Client: The target is a dinitrogenase iron-molybdenum cofactor biosynthesis domain-containing protein from Heliobacteriaceae.

Target sequence: MSILAIPVEGAQVCDHFGHSKSFAFIRLEDGKIVNQEILPTPTMQNRHEEFPLWFSSKQVDAVIVVRIGGGVYKTLKQKGMEIFKTSPASLEEAVQRFVQNTLDKVQEDELVSCGHKHH

Starting binder: NPPAYPIDYARLDRAIRRMEEHLREYPGTPEFLREMRADFVQALQRAPNHRGLQRVLRRLDRAIARAERAERRQ

Here is the predicted structure of the unmutated complex.
């Protein structure tokens, strides 16, 4: 069983993780959705600390994003969550791509090493 | 009755501990604290004798009251 957190705007995955007004929490069993809950993002004072707390209390295993900042990426990874990257998609499409195992994981070095230059 | 999903107590206990550590350093907004409270209430319904849940809920109730008073003064 897997629990996903996905930033959403209407029926679409929101491409601004940290500014998304809502999140979908999807429970999967054997590749099938067994529960879906869409909740407004609570107002936060410290998103790097508060998103991991929220997702941990929801027992989230994985997050699906279009883009994510390095700071919140690190704190989510520290809590044992995997972060997957999708091209722009509807919520339903993003979930199906995850179920079909066609999404790439975001790797720590692709967020940090983009600024690392060796001349 | 639909089947209950199993509780992962190790993950729950870590979430409780981290929430309590967070509350010592940050007040949080009432909206965030109430959302966290709702999740722990749901867990307590499934594990009513869990002392960690009882404790974190008392701390959350106090933090929410404090945060709401601070908003009224503004």

Consultant: All structures and binding effects here are computed rather than measured, and may be mistaken.

Client: The first candidate has leucine in place of His22, glycine in place of Glu25 and alanine in place of Pro30. In helix 1, His22 rests against the target's Glu50 and Leu53; the other two have no steady contact. Is binding gained or reduced?

Consultant: Gained, in the prediction, so this becomes the baseline. The pose shifts, and Leu22 meets the target's Pro52, Leu53 and Lys79. Leucine plausibly suits that largely nonpolar patch, though no change is tested alone.

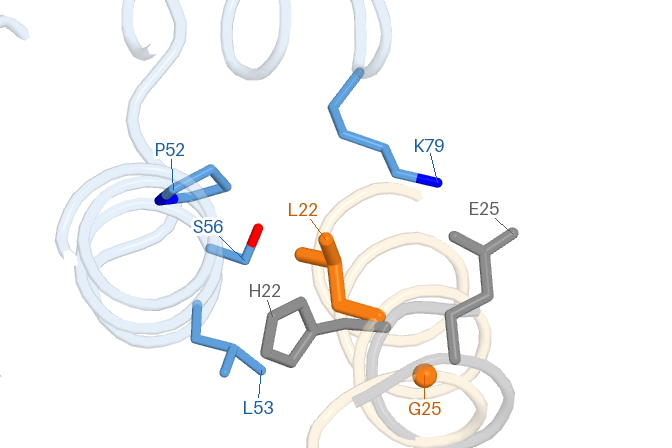
Leu22 and Gly25 with target Pro52, Leu53, Ser56 and Lys79, the old binder overlaid on the new pose; old side chains are gray, new ones orange and target residues blue. Dashes in these pictures mark polar contacts in a single prediction; some don't hold up in repeat predictions, and the text doesn't count them.

Client: Next, in helix 1: threonine in place of Arg18, asparagine in place of Met19 and valine in place of Leu23. Arg18 hydrogen-bonds to the target's backbone at Val60 and Lys79, while Met19 and Leu23 touch its Leu53. Improvement or regression?

Consultant: A large predicted regression. Thr18 keeps only target Ser56, Asn19 grazes Ser57, and Val23 has no steady partner. The shorter side chains probably cannot reach across.

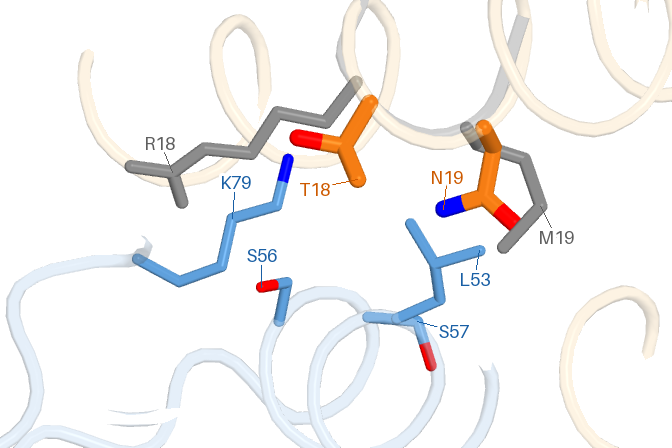
Thr18 and Asn19 with target Leu53, Ser56, Ser57 and Lys79, the old binder overlaid on the new pose.

Client: Take tyrosine in place of Leu22, serine in place of Phe32 and valine in place of Asp39. Leu22 touches target Pro52. In helix 2, Phe32 lies against target Pro42, Met44, Glu50 and Leu53, and Asp39 bonds with Ser57 and Lys58. Is binding worse or better?

Consultant: Predicted to be far worse, with no reliable placement on the target. Losing the ring from that mostly nonpolar surface is one possible cause.

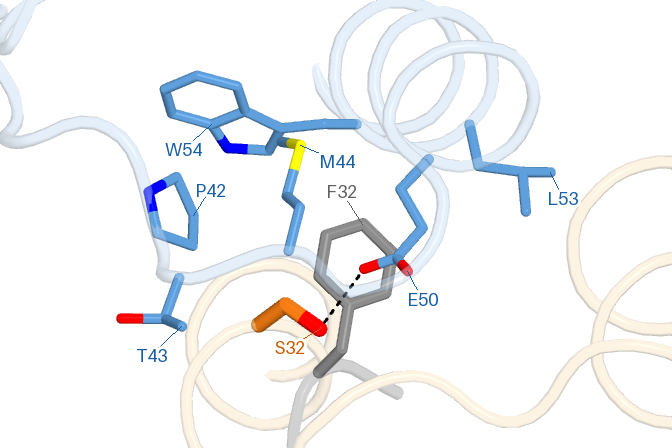
Ser32 with target Pro42, Met44, Leu53 and Trp54.

Client: Are glutamine in place of Met19 and histidine in place of Leu22 harmful or helpful? Both old residues cover the target's Leu53.

Consultant: Very harmful, apparently. The modelled binder moves elsewhere, with His22 against target Val66 and Gln19 brushing Arg67. More polar side chains may weaken the hydrophobic hold on the original site.

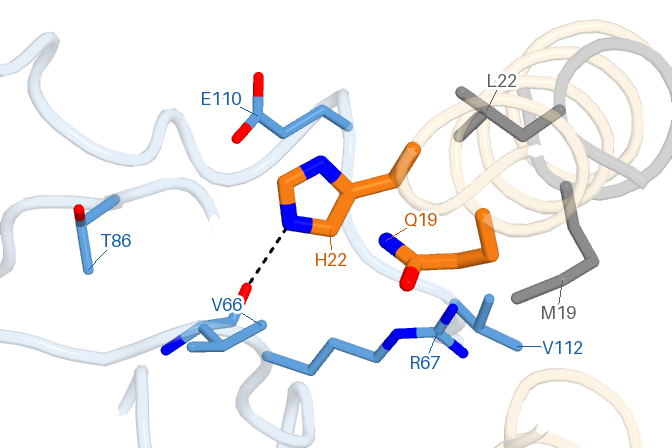
His22 and Gln19 with target Val66, Arg67, Glu110 and Val112, the old binder overlaid on the new pose.

Client: Asp39 hydrogen-bonds to target Ser57 and forms a salt bridge with Lys58. Does asparagine in place of Asp39 cost us anything?

Consultant: Yes, much predicted binding is lost, so the baseline stays. Asn39 keeps the Ser57 bond but loses Lys58, and the binder's Asp8 and Arg11 lose contacts near the target's N-terminus. The missing charge may matter in this setting.

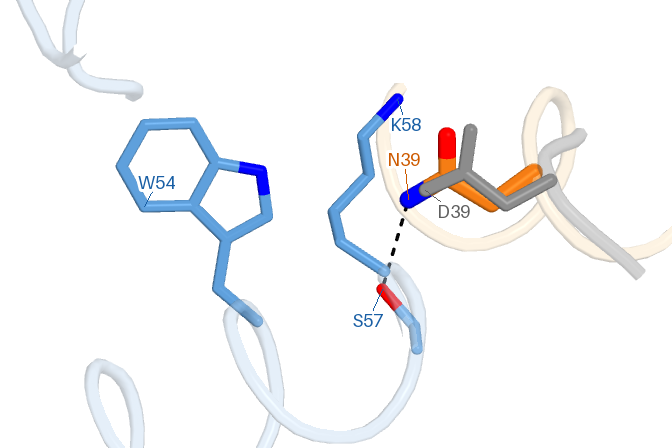
Asn39 with target Trp54, Ser57 and Lys58.

Client: Now isoleucine in place of Glu21, which pairs with target Lys79 from helix 1, and tyrosine in place of Phe32, which nestles against target Met44 and Leu53. Is binding gained or reduced?

Consultant: Sharply reduced, the prediction says, and the pose is uncertain. Isoleucine cannot form a salt bridge, and tyrosine's hydroxyl may fit poorly; either could be responsible.

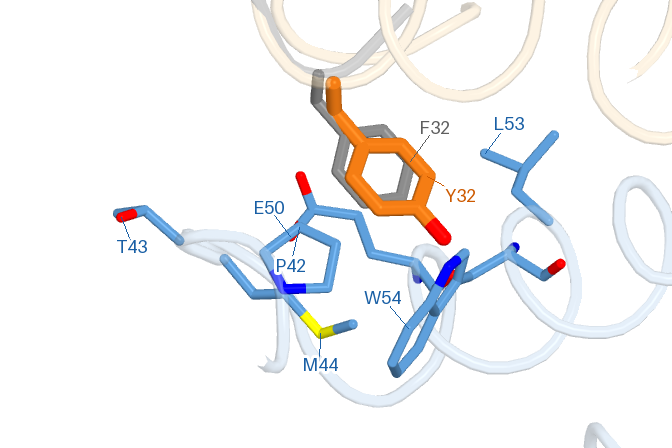
Tyr32 overlaid on the earlier pose, with target Pro42, Met44, Glu50 and Leu53.

Client: Arg11, in helix 1, hydrogen-bonds to the backbone of target Met1 and pairs with Asp61. Is leucine in place of Arg11 an improvement or a regression?

Consultant: A severe predicted regression, with no dependable pose. Leucine can make neither polar interaction, which suggests that arginine anchors this end despite the like charge of target Arg27 nearby.

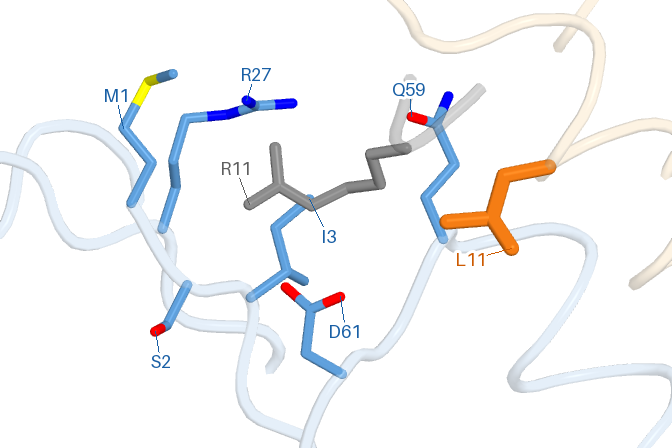
Leu11 overlaid on the earlier pose, with target Met1, Ile3, Arg27 and Asp61.

Client: Arg18 touches target Ser56 and Met81 as well as bonding to the backbone at Val60 and Lys79. Is binding worse or better with glutamate in place of Arg18?

Consultant: Far worse in the model, which cannot place the binder convincingly. Backbone carbonyls need hydrogen-bond donors, and glutamate, like the earlier threonine, probably cannot stand in for a long donor.

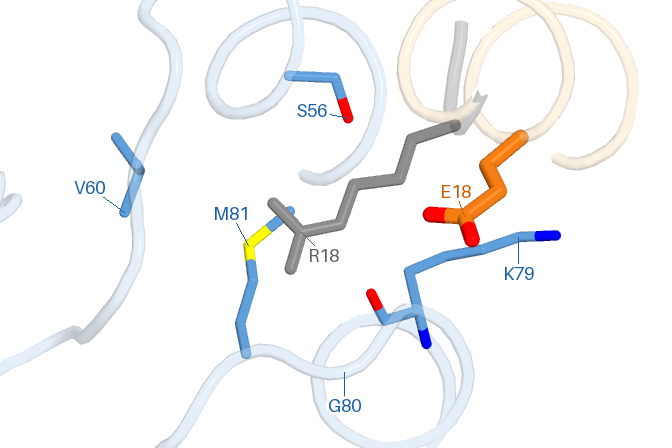
Glu18 overlaid on the earlier pose, with target Ser56, Val60, Lys79 and Met81.

Client: Thr29, in the loop between the helices, touches target Gln45. Is serine in place of Thr29 harmful or helpful?

Consultant: Helpful, by the prediction, making this the baseline. Ser29 only skims target Gln45 and Glu50, but the binder's Tyr26 gains contact with target Glu49. Dropping a methyl group may let the loop settle differently.

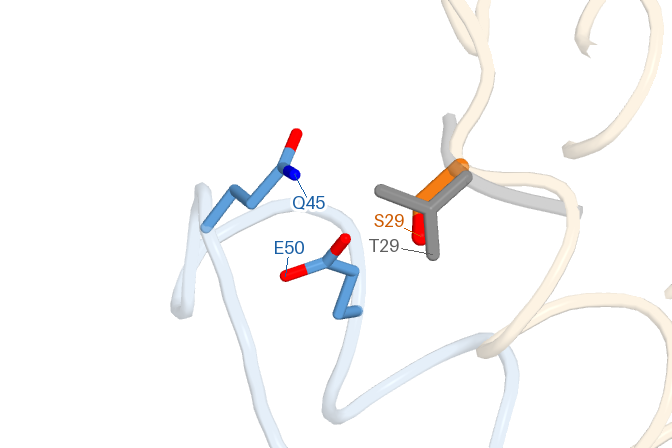
Ser29 with target Gln45 and Glu50.

Client: Ala4, in the N-terminal loop, has no steady target contact. Does asparagine in place of Ala4 cost anything?

Consultant: No cost; predicted binding holds about level. Asn4 finds no lasting partner either, and the baseline keeps alanine.

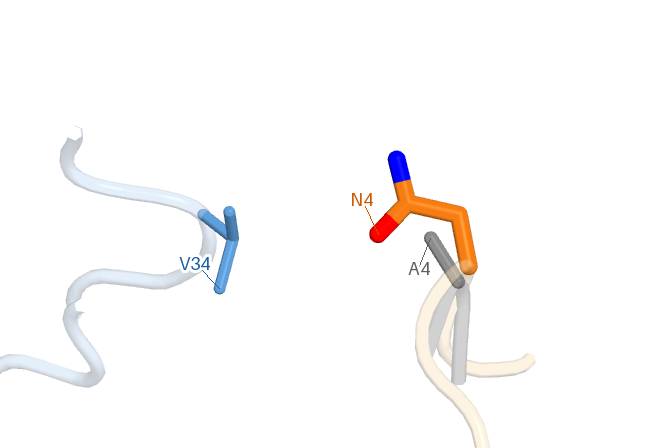
Asn4 with target Val34.

Client: Consider glutamine in place of Pro27, a loop residue grazing target Glu49, with asparagine in place of Asp39, the partner of target Ser57 and Lys58. Is binding gained or reduced?

Consultant: Gained, as computed, and both changes enter the baseline. Gln27 has no steady contact, while Asn39 bonds to Ser57 and touches Lys58 without a salt bridge. The binder's Met36 also gains target Leu53. Asn39 fared badly before, so its effect seems to depend on the loop, now carrying Gln27 and Ser29; the contacts do not explain how.

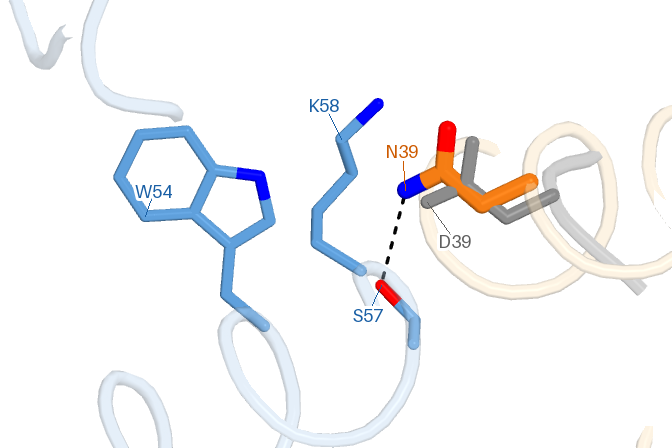
Asn39 with target Trp54, Ser57 and Lys58.

Client: Tyr5, in the N-terminal loop, lies against target Arg27, Val34 and Asn35. Is glycine in place of Tyr5 an improvement or a regression?

Consultant: Neither; it is predicted to perform on par, and Tyr5 stays. Gly5 just brushes target Glu29, so the ring's contacts appear dispensable.

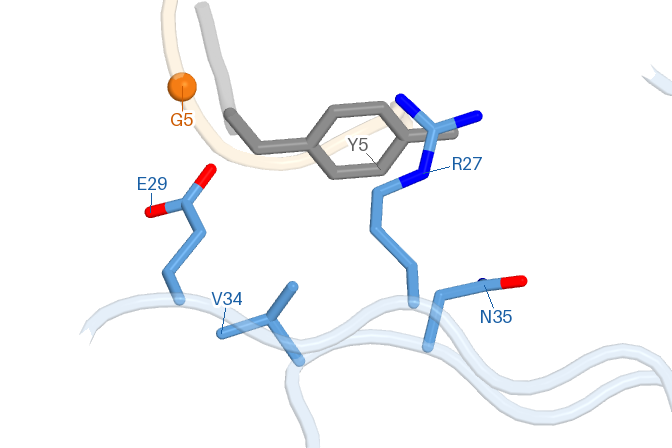
Gly5 with target Arg27, Glu29, Val34 and Asn35.

Client: Next come glutamine in place of Glu21, tryptophan in place of Met36 and asparagine in place of Phe40. Glu21 pairs with target Lys79. In helix 2, Met36 covers target Leu53, Trp54 and Ser57, and Phe40 touches Ser57. Worse or better?

Consultant: Much worse in the prediction, with no trustworthy pose. Lost charge, crowding by tryptophan and lost nonpolar contact could each contribute.

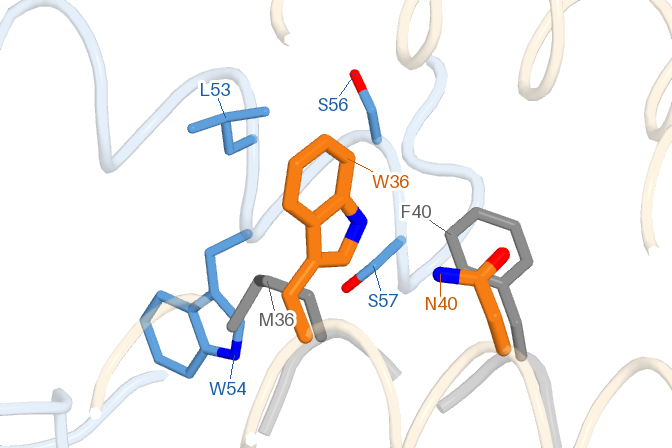
Trp36 and Asn40 with target Leu53, Trp54, Ser56 and Ser57.

Client: Pro6, in the N-terminal loop, lightly touches target Met1 and Glu29. Is isoleucine in place of Pro6 harmful or helpful?

Consultant: Neither, apparently. Ile6 rests on Glu29 and makes a backbone hydrogen bond to it, yet predicted binding is similar, perhaps because this end is peripheral. Pro6 remains.

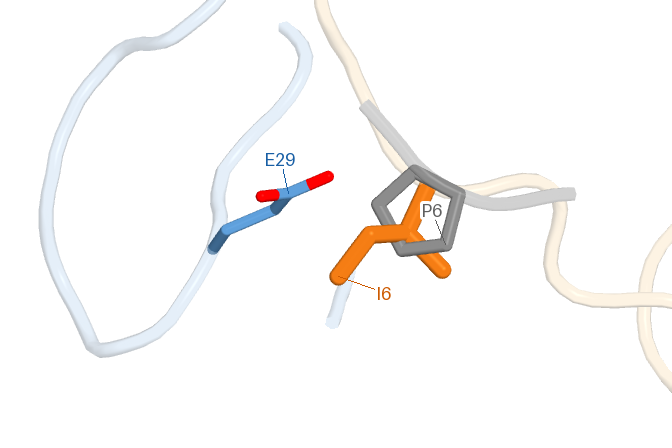
Ile6 with target Glu29.

Client: Leu12, in helix 1, grazes target Gln59. Does valine in place of Leu12 cost anything?

Consultant: No, expected binding holds. Val12 makes the same glancing contact, so little seems to depend on it. The baseline is unchanged.

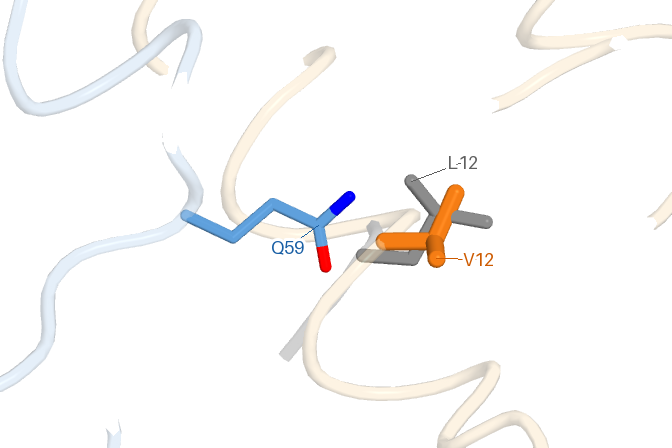
Val12 with target Gln59.

Client: Now alanine in place of Arg11, lysine in place of Glu21 and tyrosine in place of Ser29. The old residues pair with target Asp61, pair with Lys79 and skim Gln45, respectively. Is binding gained or reduced?

Consultant: Greatly reduced in the model, with no clear pose. Losing Arg11 could suffice, judging by the leucine variant, but Lys21 may also repel target Lys79, and Tyr29 may crowd the loop.

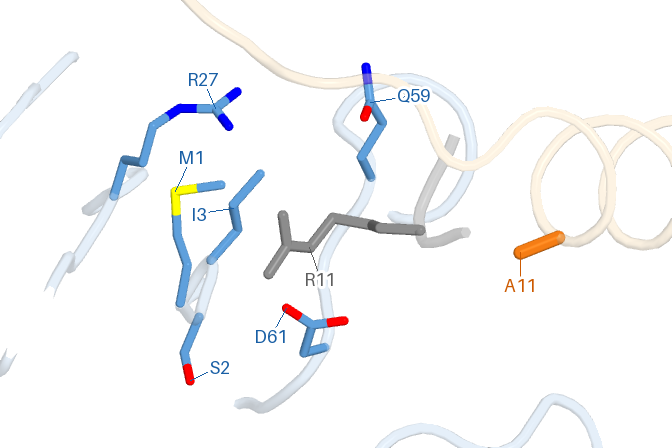
Ala11 overlaid on the earlier pose, with target Met1, Ile3, Gln59 and Asp61.

Client: What about alanine in place of Phe32 and glutamate in place of Asn39? Phe32 now contacts target Trp54 too, and Asn39 bonds to target Ser57. Improvement or regression?

Consultant: A large predicted regression, again without a reliable pose. Alanine probably leaves the nonpolar patch uncovered, though the longer Glu39 may share the blame.

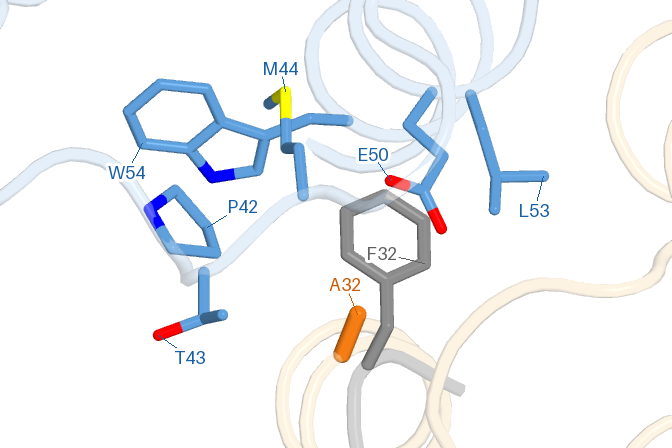
Ala32 with target Pro42, Met44, Leu53 and Trp54.

Client: Which design comes out best?

Consultant: The candidate that adds Gln27 and Asn39 to Leu22, Gly25, Ser29 and Ala30. It is predicted to bind far better than the start, with a confidently modelled interface.

Final sequence: NPPAYPIDYARLDRAIRRMEELLRGYQGSAEFLREMRANFVQALQRAPNHRGLQRVLRRLDRAIARAERAERRQ

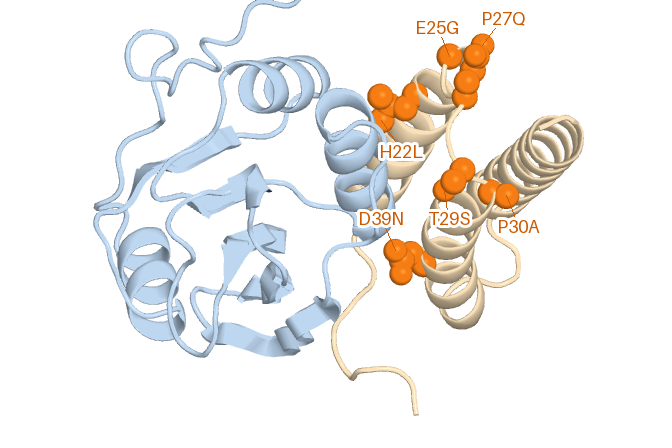
The final complex, with the target pale blue, the binder pale orange and side chains differing from the start as orange spheres.

Client: What does this target want from a binder?

Consultant: The predictions favor nonpolar side chains around the target's Leu53, supplied by the binder's Met19, Leu22, Phe32 and Met36. They favor arginine at binder position 11, for target Asp61 and the Met1 backbone, and at 18, for the Val60 and Lys79 backbone. Glu21 opposite target Lys79 also looks worth keeping, although it and the nonpolar residues change only alongside others.

At binder position 29, serine beats threonine. Position 39 seems to suit a short hydrogen-bonding partner for target Ser57, with aspartate or asparagine depending on context. Positions 4, 5, 6 and 12 tolerate the changes tried. The predictions argue against replacing either anchoring arginine, removing the charge at 21, or putting small, more polar or oversized side chains on the nonpolar patch.